Designing a nanobody against exosome complex component RRP46

The target is exosome complex component RRP46 from Polyphaga: MSKLKSSCKLGILSRPDGSVLFSQDETTVVAGVYGPVESKANKALVEKACVEAHFRPKSGLPGVKDRLNESIIRNVCEAAIATAMYPRTSVVVVIQEMQNNGQLISCALNAACLALLDSGIDMKCMFAAVTCFIHKDESLVFTPPINEDQVKAMFMFVFDSVEKSIIASHTDGSFSVEQYKDALSLCKEECANMFDFFKKSLTIK

The starting nanobody, numbered sequentially along its chain, is: QVQLVESGGGLVQAEGSLRLSCLVSGDDFDVFAVGWYRQAPGKQREFVARIKRNGKAYYADSVRGRFTISKDNSKKTLYLQMGSLQPEDTAVYYCRLPEAGGYWGQGTQVTVSS

Predicted starting complex, target first:
């Protein structure tokens, strides 16, 4: 049974080729995907698509954390898109933060996946991201603590849908090898629920 | 595990037409966008056309105006109507959807003679 509450509305923007309003618990983002479209001459790659990502914070200009999120999103999307099928084109993924109640990067990655699938671009695999936390009391949970002082460790994993292997990971804080293994196992189990949610959301009614 | 079976290829004279079919088994036809790809001898596989879940179609520049992609959801079948065929359209044509991983079916050979 999924431990995370997810909801989405696909195709909510008219100009992107794919889009989604995605919420995970109380974190909400909007994702849009443009392309494949002909690259500008200075960005064109001869044998594959050029993948770009832009992460827009709720307010203000992007900071260092936003640029890190942007890089993670770009790398994951580039790994999942069948880029060799679209030479000399660009695919642009835009994520707009709407509300952040923790788990922002995993919410953004899941939204990016849904928006890519909504756009109909060929993908090698789907991907799903899950974040969990170890609190000061050593409990391992999906719920971020209200006070950041209560966070001992944070784990974010991205899994592919085909081989269930790790595409990307990000960890922060202090943890043991056993805690890492427990976090990985917990996130992998929840990832399966996320893939089921994606397929249900995409099914035409 | 999805299975994709392409058919409808053959030998045709330039300016002729062919209709390709792709039967998709499993539940994924209703979930994902589906598309056509082709590979000419000695060349990299390339995108030809895709159709989204909502019916919107996209085409490579080389085939726009000559090819039409469509699908029949009740028959789980994807189609590619190819018109005004030219020798450079000679290739093996494949259908594909996301989650196929590295899998490519046998495809269907289209040969356009001058």
């Amino acid at each position: 049974m999924s431990k995370l509450k997810s909801s989405c509305k696909l195709g909510i923007l008219s100009r992107p080729d794919g889009s989604v309003l995605f919420s995970q618990d109380e974190t909400t983002v909007v994702a849009g995907v443009y392309g494949p479209v002909e690259s500008k001459a200075n960005k064109a790659l001869v044998e594959k698509a050029c993948v770009e990502a832009h992460f827009r914070p709720k307010s203000g200009l992007p900071g260092v954390k936003d640029r890190l999120n942007e890089s993670i999103i770009r790398n994951v999307c580039e790994a999942a898109i069948a880029t060799a099928m679209y030479p000399r084109t660009s695919v642009v993924v835009v994520i707009q933060e709407m509300q952040n109640n923790g788990q922002l990067i995993s919410c953004a990655l899941n939204a990016a996946c849904l928006a890519l699938l909504d756009s109909g671009i060929d993908m090698k695999c789907m991907f799903a991201a899950v974040t969990c936390f170890i609190h000061k009391d050593e409990s391992l949970v999906f719920t971020p603590p209200i006070n950041e002082d209560q966070v001992k460790a944070m784990f974010m994993f991205v899994f592919d849908s085909v081989e269930k292997s790790i595409i990307a990971s990000h960890t922060d804080g202090s943890f043991s090898v056993e805690q890492y293994k427990d976090a990985l196992s917990l996130c992998k189990e929840e990832c399966a629920n996320m893939f089921d949610f994606f397929k249900k959301s995409l099914t035409i009614k | 595990q999805v299975q994709l079976v392409e058919s409808g290829g053959g030998l045709v004279q330039a300016e002729g037409s062919l209709r390709l079919s792709c039967l998709v088994s499993g539940d994924d036809f209703d979930v994902f966008a589906v598309g056509w790809y082709r590979q000419a001898p000695g060349k990299q596989r390339e995108f030809v056309a895709r159709i989204k879940r909502n019916g919107k179609a996209y085409y490579a520049d080389s085939v726009r105006g000559r090819f039409t992609i469509s699908k029949d959801n009740s028959k789980k079948t994807l189609y590619l109507q190819m018109g005004s065929l030219q020798p450079e359209d000679t290739a093996v044509y494949y259908c594909r959807l996301p989650e196929a991983g590295g899998y490519w079916g046998q495809g269907t050979q289209v040969t356009v003679s001058s």

Every structure and effect described here comes from a computed prediction of the interface, and none is measured.

1. What does Arg53→Ile in the nanobody's CDR2 do to the starting design? It is predicted to destabilize the complex severely. The arginine forms a salt bridge with the target's Asp118, hydrogen-bonds to the backbone of Leu202 and lies against Leu202 and Ile204. With isoleucine, the nanobody cannot be placed reliably, which suggests that a hydrophobic side chain alone is not enough here. The starting design remains the current lead.

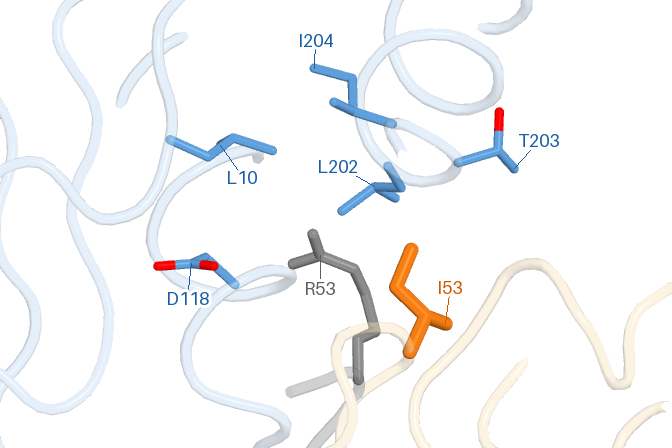
Arg53→Ile near the target's Asp118, Leu202 and Ile204, with the old side chain in gray, the new one in orange and target residues in blue. The close-ups each come from a single predicted structure, whose polar contacts are dashed; a bond that most other predictions lack is treated as absent in the text.

2. How does the neighboring edit Lys52→Ser fare? Predicted binding is reduced. Lysine reaches across the target's Ser119 and hydrogen-bonds to the backbone at Asp17 and Asp118, whereas serine, probably too short, makes no lasting contact. In CDR1, Asp28 also loses its salt bridge with the target's Lys199, and Phe32 leaves Met126 and Lys199. Lys52 stays.

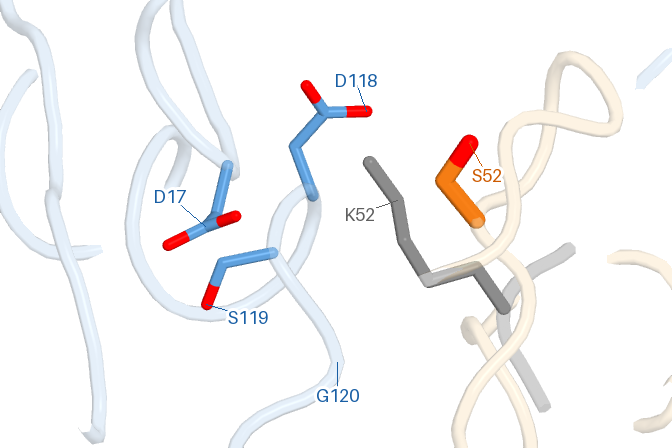
Lys52→Ser with the target's Asp17, Asp118 and Ser119.

3. What follows from Tyr58→Lys, also in CDR2? The design ranks higher and becomes the current lead. Tyrosine touches the target's Asp17 and hydrogen-bonds to it; lysine makes a salt bridge there and also rests against Pro36. The nanobody's Arg50 now pairs with Asp17 too. Positive charge around this aspartate seems to outweigh the loss of Phe32's contacts with the target's Met126 and Lys199 and of Arg50's hydrogen bond to the Gly120 backbone.

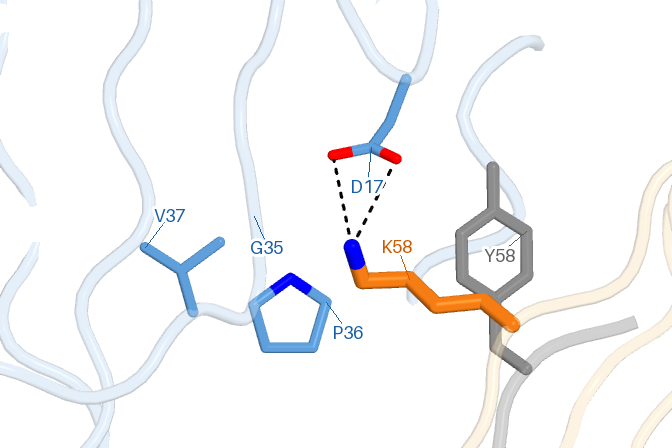
Tyr58→Lys beside the target's Asp17 and Pro36.

4. With Lys58 in place, what is the effect of Arg50→Thr in CDR2? Predicted binding is essentially unchanged. Threonine gives up the salt bridge with the target's Asp17 and the hydrogen bond to the Ser119 backbone, but bonds to the backbone of Gly120. Elsewhere, Phe32 regains the target's Met126 and Lys199, Val31 shifts from Thr203 to Lys199, and Lys58 packs less closely. Gains and losses appear to cancel, and the current lead keeps Arg50.

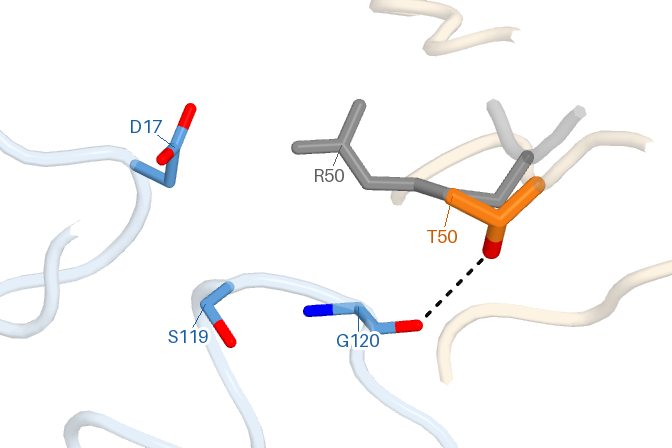
Arg50→Thr with the target's Asp17, Ser119 and Gly120.

5. Turning to CDR3, what comes of Ala100→Pro? The edit is predicted to stabilize the complex and is carried forward. Alanine has no persistent contact, while proline lies along the target's Met123, Lys124, Cys125 and Met126. The nanobody's Pro98 also meets the target's Asp122, although framework Gln44 loses its hydrogen bond to the Glu47 backbone. Proline's ring plausibly supplies nonpolar surface for this stretch while stiffening the loop that presents it.

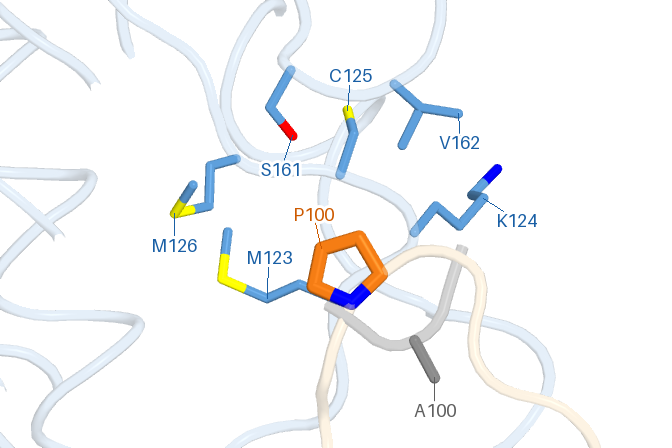
Ala100→Pro along the target's Met123, Lys124, Cys125 and Met126.

6. Back in CDR2, how does Lys58→His compare with the current lead? It ranks far lower. Lysine's salt bridge with the target's Asp17 and its contact with Pro36 give way to a model with no dependable binding position. Histidine is shorter and mostly uncharged at neutral pH, so it may offer neither the charge of lysine nor the reach of the original tyrosine. Lys58 is retained.

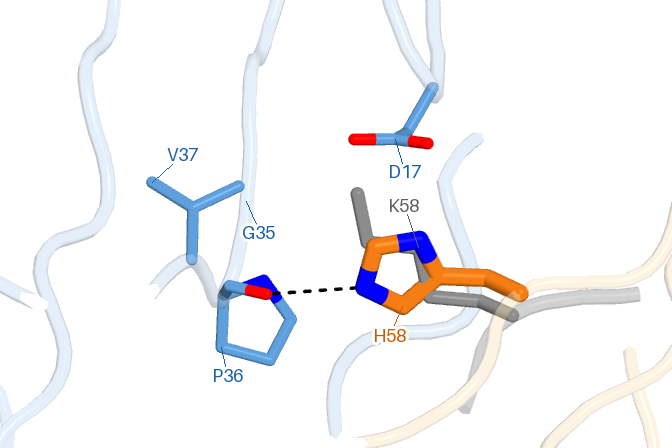
Lys58→His near the target's Asp17 and Pro36.

7. What happens with Arg96→Gln in CDR3? Predicted binding is sharply reduced, and the edit is dropped. Arginine lies against the target's Asp122 and forms a salt bridge with it; with glutamine, the arrangement of the complex becomes uncertain. Glutamine can donate hydrogen bonds but carries no charge, so the charge pair is probably what is missed.

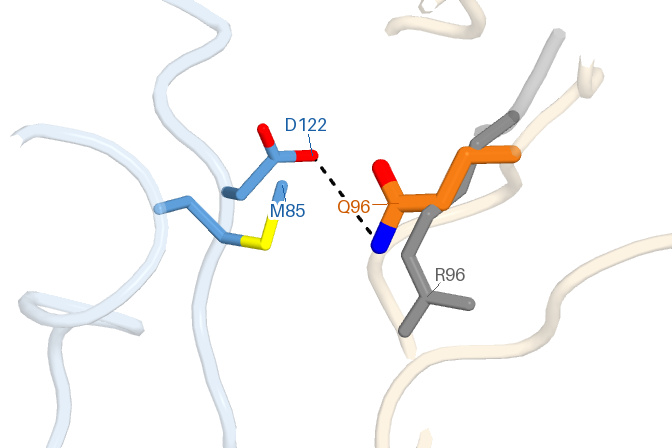
Arg96→Gln with the target's Met85 and Asp122.

8. Where does Arg50→Glu leave the design? It ranks far below the current lead, which stands. Arginine pairs with the target's Asp17 and hydrogen-bonds to the Ser119 backbone, while the glutamate variant finds no convincing fit. Since neutral threonine is tolerated in round 4, repulsion from Asp17 is a likelier cause than the loss of arginine alone.

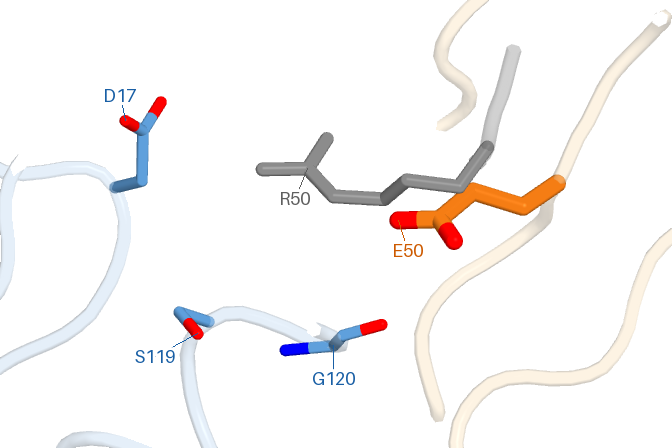
Arg50→Glu near the target's Asp17, Ser119 and Gly120.

9. And what of Arg96→His? This edit is predicted to destabilize the complex greatly, so Arg96 stays. The arginine's salt bridge with the target's Asp122 is no longer available, and the nanobody has no well-defined placement. Although often grouped with the basic residues, histidine probably lacks both the length and the steady charge needed here.

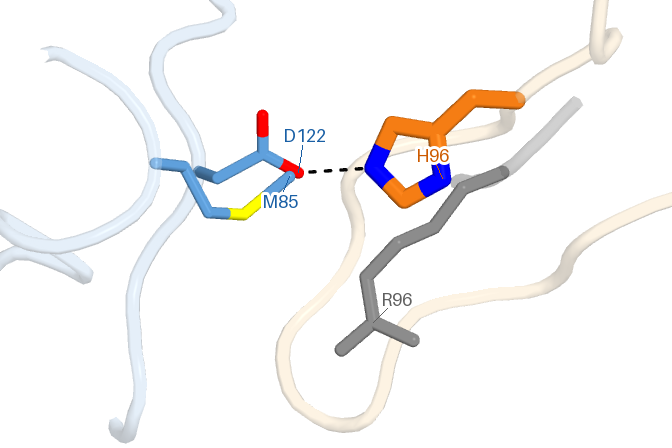
Arg96→His beside the target's Met85 and Asp122.

10. What does Ala57→Thr in CDR2 bring? Predicted binding is improved, and the variant takes over as the current lead. Neither alanine nor threonine makes sustained contact with the target, and the only change seen is that the nanobody's Phe32 comes to rest on the target's Asp118. An indirect effect on loop shape is possible, but the contacts do not really explain the gain.

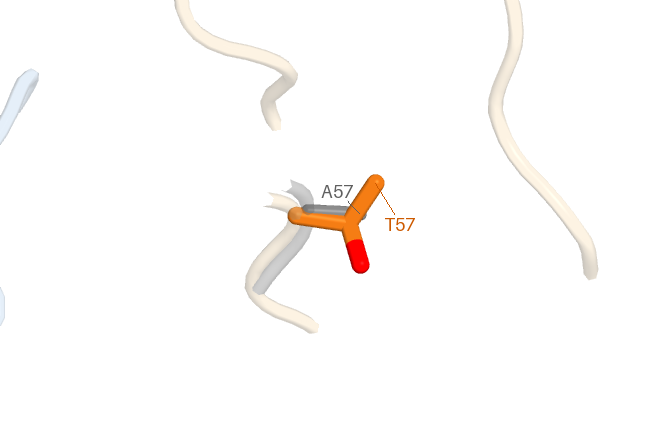
Ala57→Thr, with no target residue close enough to be drawn.

11. How does the complex respond to Pro98→Ile in CDR3? It is predicted to be more stable, and Ile98 joins the current lead. Proline touches the target's Gly120 and Asp122, and isoleucine keeps only Asp122. Around it, Pro100 trades the target's Lys124 for Leu117, Val31 meets Thr203, Asp61 touches Glu38, and Phe32 leaves Asp118. The benefit may come from a freer backbone letting Pro100 settle on more hydrophobic surface, though that is an inference.

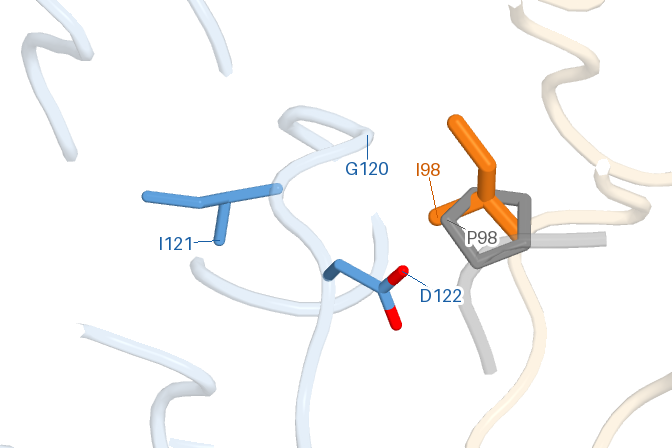
Pro98→Ile with the target's Gly120, Ile121 and Asp122.

12. What about Val31→Arg in CDR1? The design ranks about level with the current lead, which keeps its valine. Valine rests against the target's Thr203, and arginine hydrogen-bonds to that residue instead, while Pro100 loses touch with the target's Met123. Threonine has both a methyl and a hydroxyl group, which may be why either kind of partner serves.

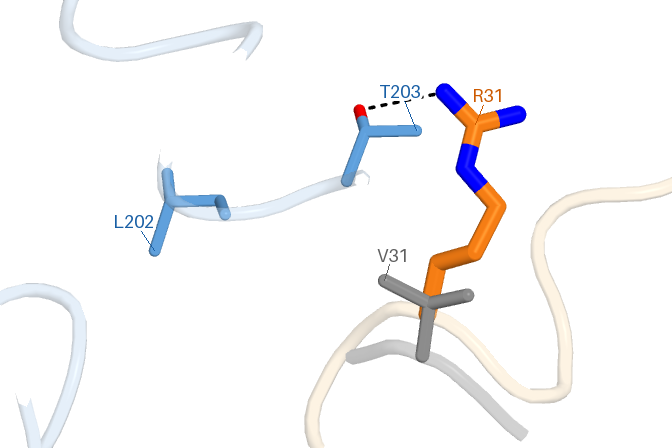
Val31→Arg near the target's Leu202 and Thr203.

13. What is the result of Arg96→Asp? Predicted binding is much reduced, and the edit is set aside. In place of the salt bridge, a negative charge now sits close to the target's negative Asp122. Framework Tyr37 also loses its hydrogen bond to that aspartate, so the likely repulsion seems to disturb the surrounding contacts as well.

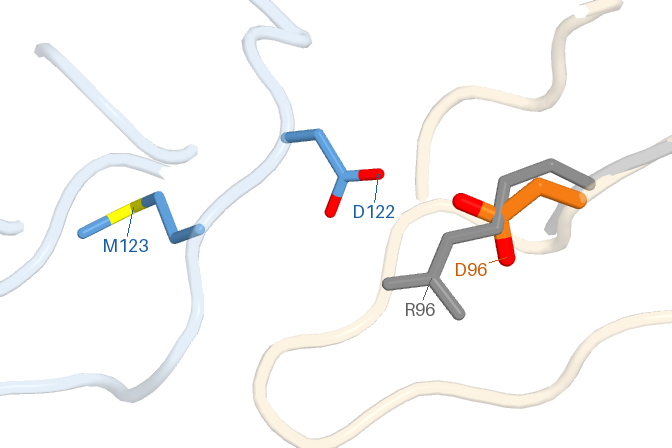
Arg96→Asp with the target's Asp122 and Met123.

14. How does Arg50→Glu behave now that Thr57 and Ile98 are present? Once more it is predicted to destabilize the complex heavily. Arginine engages the target's Asp17, Ser119 and Gly120, whereas glutamate leaves the binding geometry unresolved. The gains elsewhere apparently cannot offset an acid facing Asp17, and the current lead is unchanged.

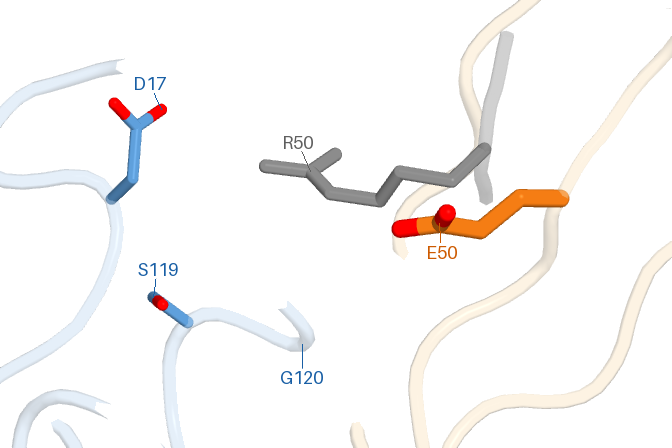
Arg50→Glu in the updated design, with the target's Asp17, Ser119 and Gly120.

15. What does Arg96→Trp do? The variant ranks much lower and is not kept. Tryptophan lies against the target's Asp122 and even hydrogen-bonds to it, but cannot form a salt bridge. The nanobody's Tyr37 loses its hold on Asp122, and new contacts from framework Gln44 and Arg45 to the target's Glu47 and Met85 do not compensate. Taken with glutamine, histidine and aspartate, this points to a need for positive charge at position 96.

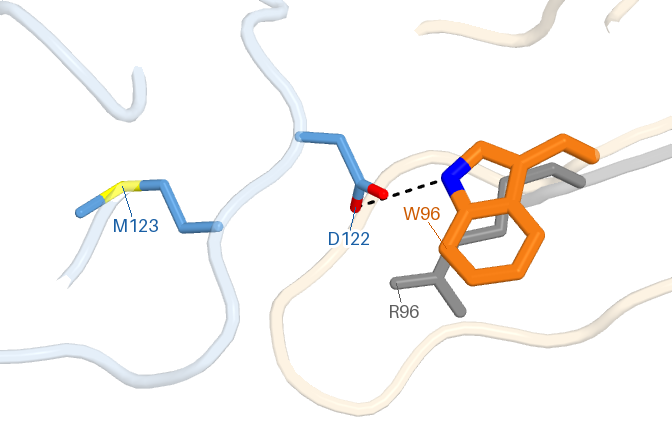
Arg96→Trp beside the target's Asp122 and Met123.

16. What is the effect of Arg50→Gly? Predicted binding is reduced, so Arg50 remains. Glycine keeps none of arginine's contacts with the target's Asp17, Ser119 and Gly120. The nanobody's Lys56 forms a salt bridge with Asp17 but releases the Ser14 backbone, while Tyr37 loses its hydrogen bond to the target's Tyr86 and Phe47 leaves Pro36. Threonine, tested on an earlier lead, still bonds to this surface, which may explain why it is tolerated and glycine is not.

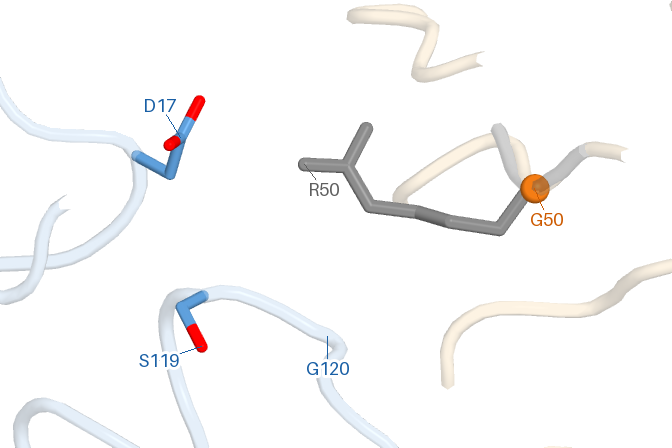
Arg50→Gly with the target's Asp17, Ser119 and Gly120.

The best design overall carries Ala57→Thr/Tyr58→Lys/Pro98→Ile/Ala100→Pro. It ranks far higher than the starting nanobody, and its interface is predicted with confidence.

Its sequence is: QVQLVESGGGLVQAEGSLRLSCLVSGDDFDVFAVGWYRQAPGKQREFVARIKRNGKTKYADSVRGRFTISKDNSKKTLYLQMGSLQPEDTAVYYCRLIEPGGYWGQGTQVTVSS

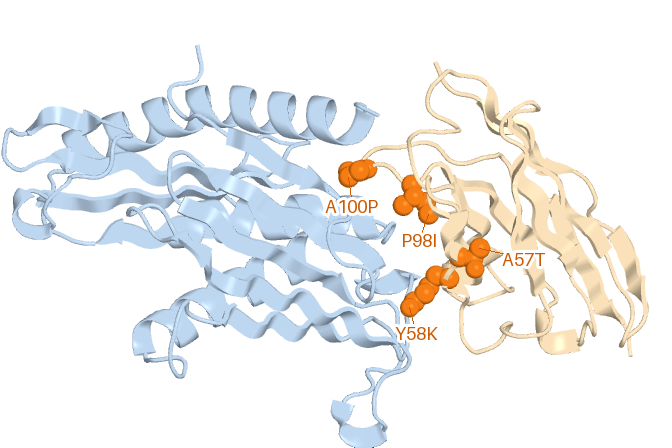
The whole final complex, with the target in pale blue, the nanobody in pale orange and the side chains that differ from the start as orange spheres.

What, then, does this target want from a binder? The predictions favor long, positively charged side chains facing its aspartates: Arg96 at Asp122, and Lys58 with Arg50 at Asp17. Position 96 accepts none of the replacements tried, while position 50 can also take a small polar threonine. Lys52 and Arg53 are worth keeping for their hydrogen bonds to the target's backbone, at Asp17 and Asp118 for the lysine and, in the final model, at Lys205 for the arginine.

In CDR3, the models favor nonpolar packing, with Ile98 near the target's Asp122 and Pro100 against Leu117, Met123, Cys125 and Met126. Thr57 is favored for unclear reasons, and position 31 takes valine or arginine about equally. Framework Tyr37, Phe47 and Trp104 cover the target's Met85 and Tyr86, though no edit tests them directly. The choices predicted to weaken binding most are acids at positions 50 or 96, histidine at 58, uncharged residues at 96 and isoleucine at 53; serine at 52 and glycine at 50 are also best avoided.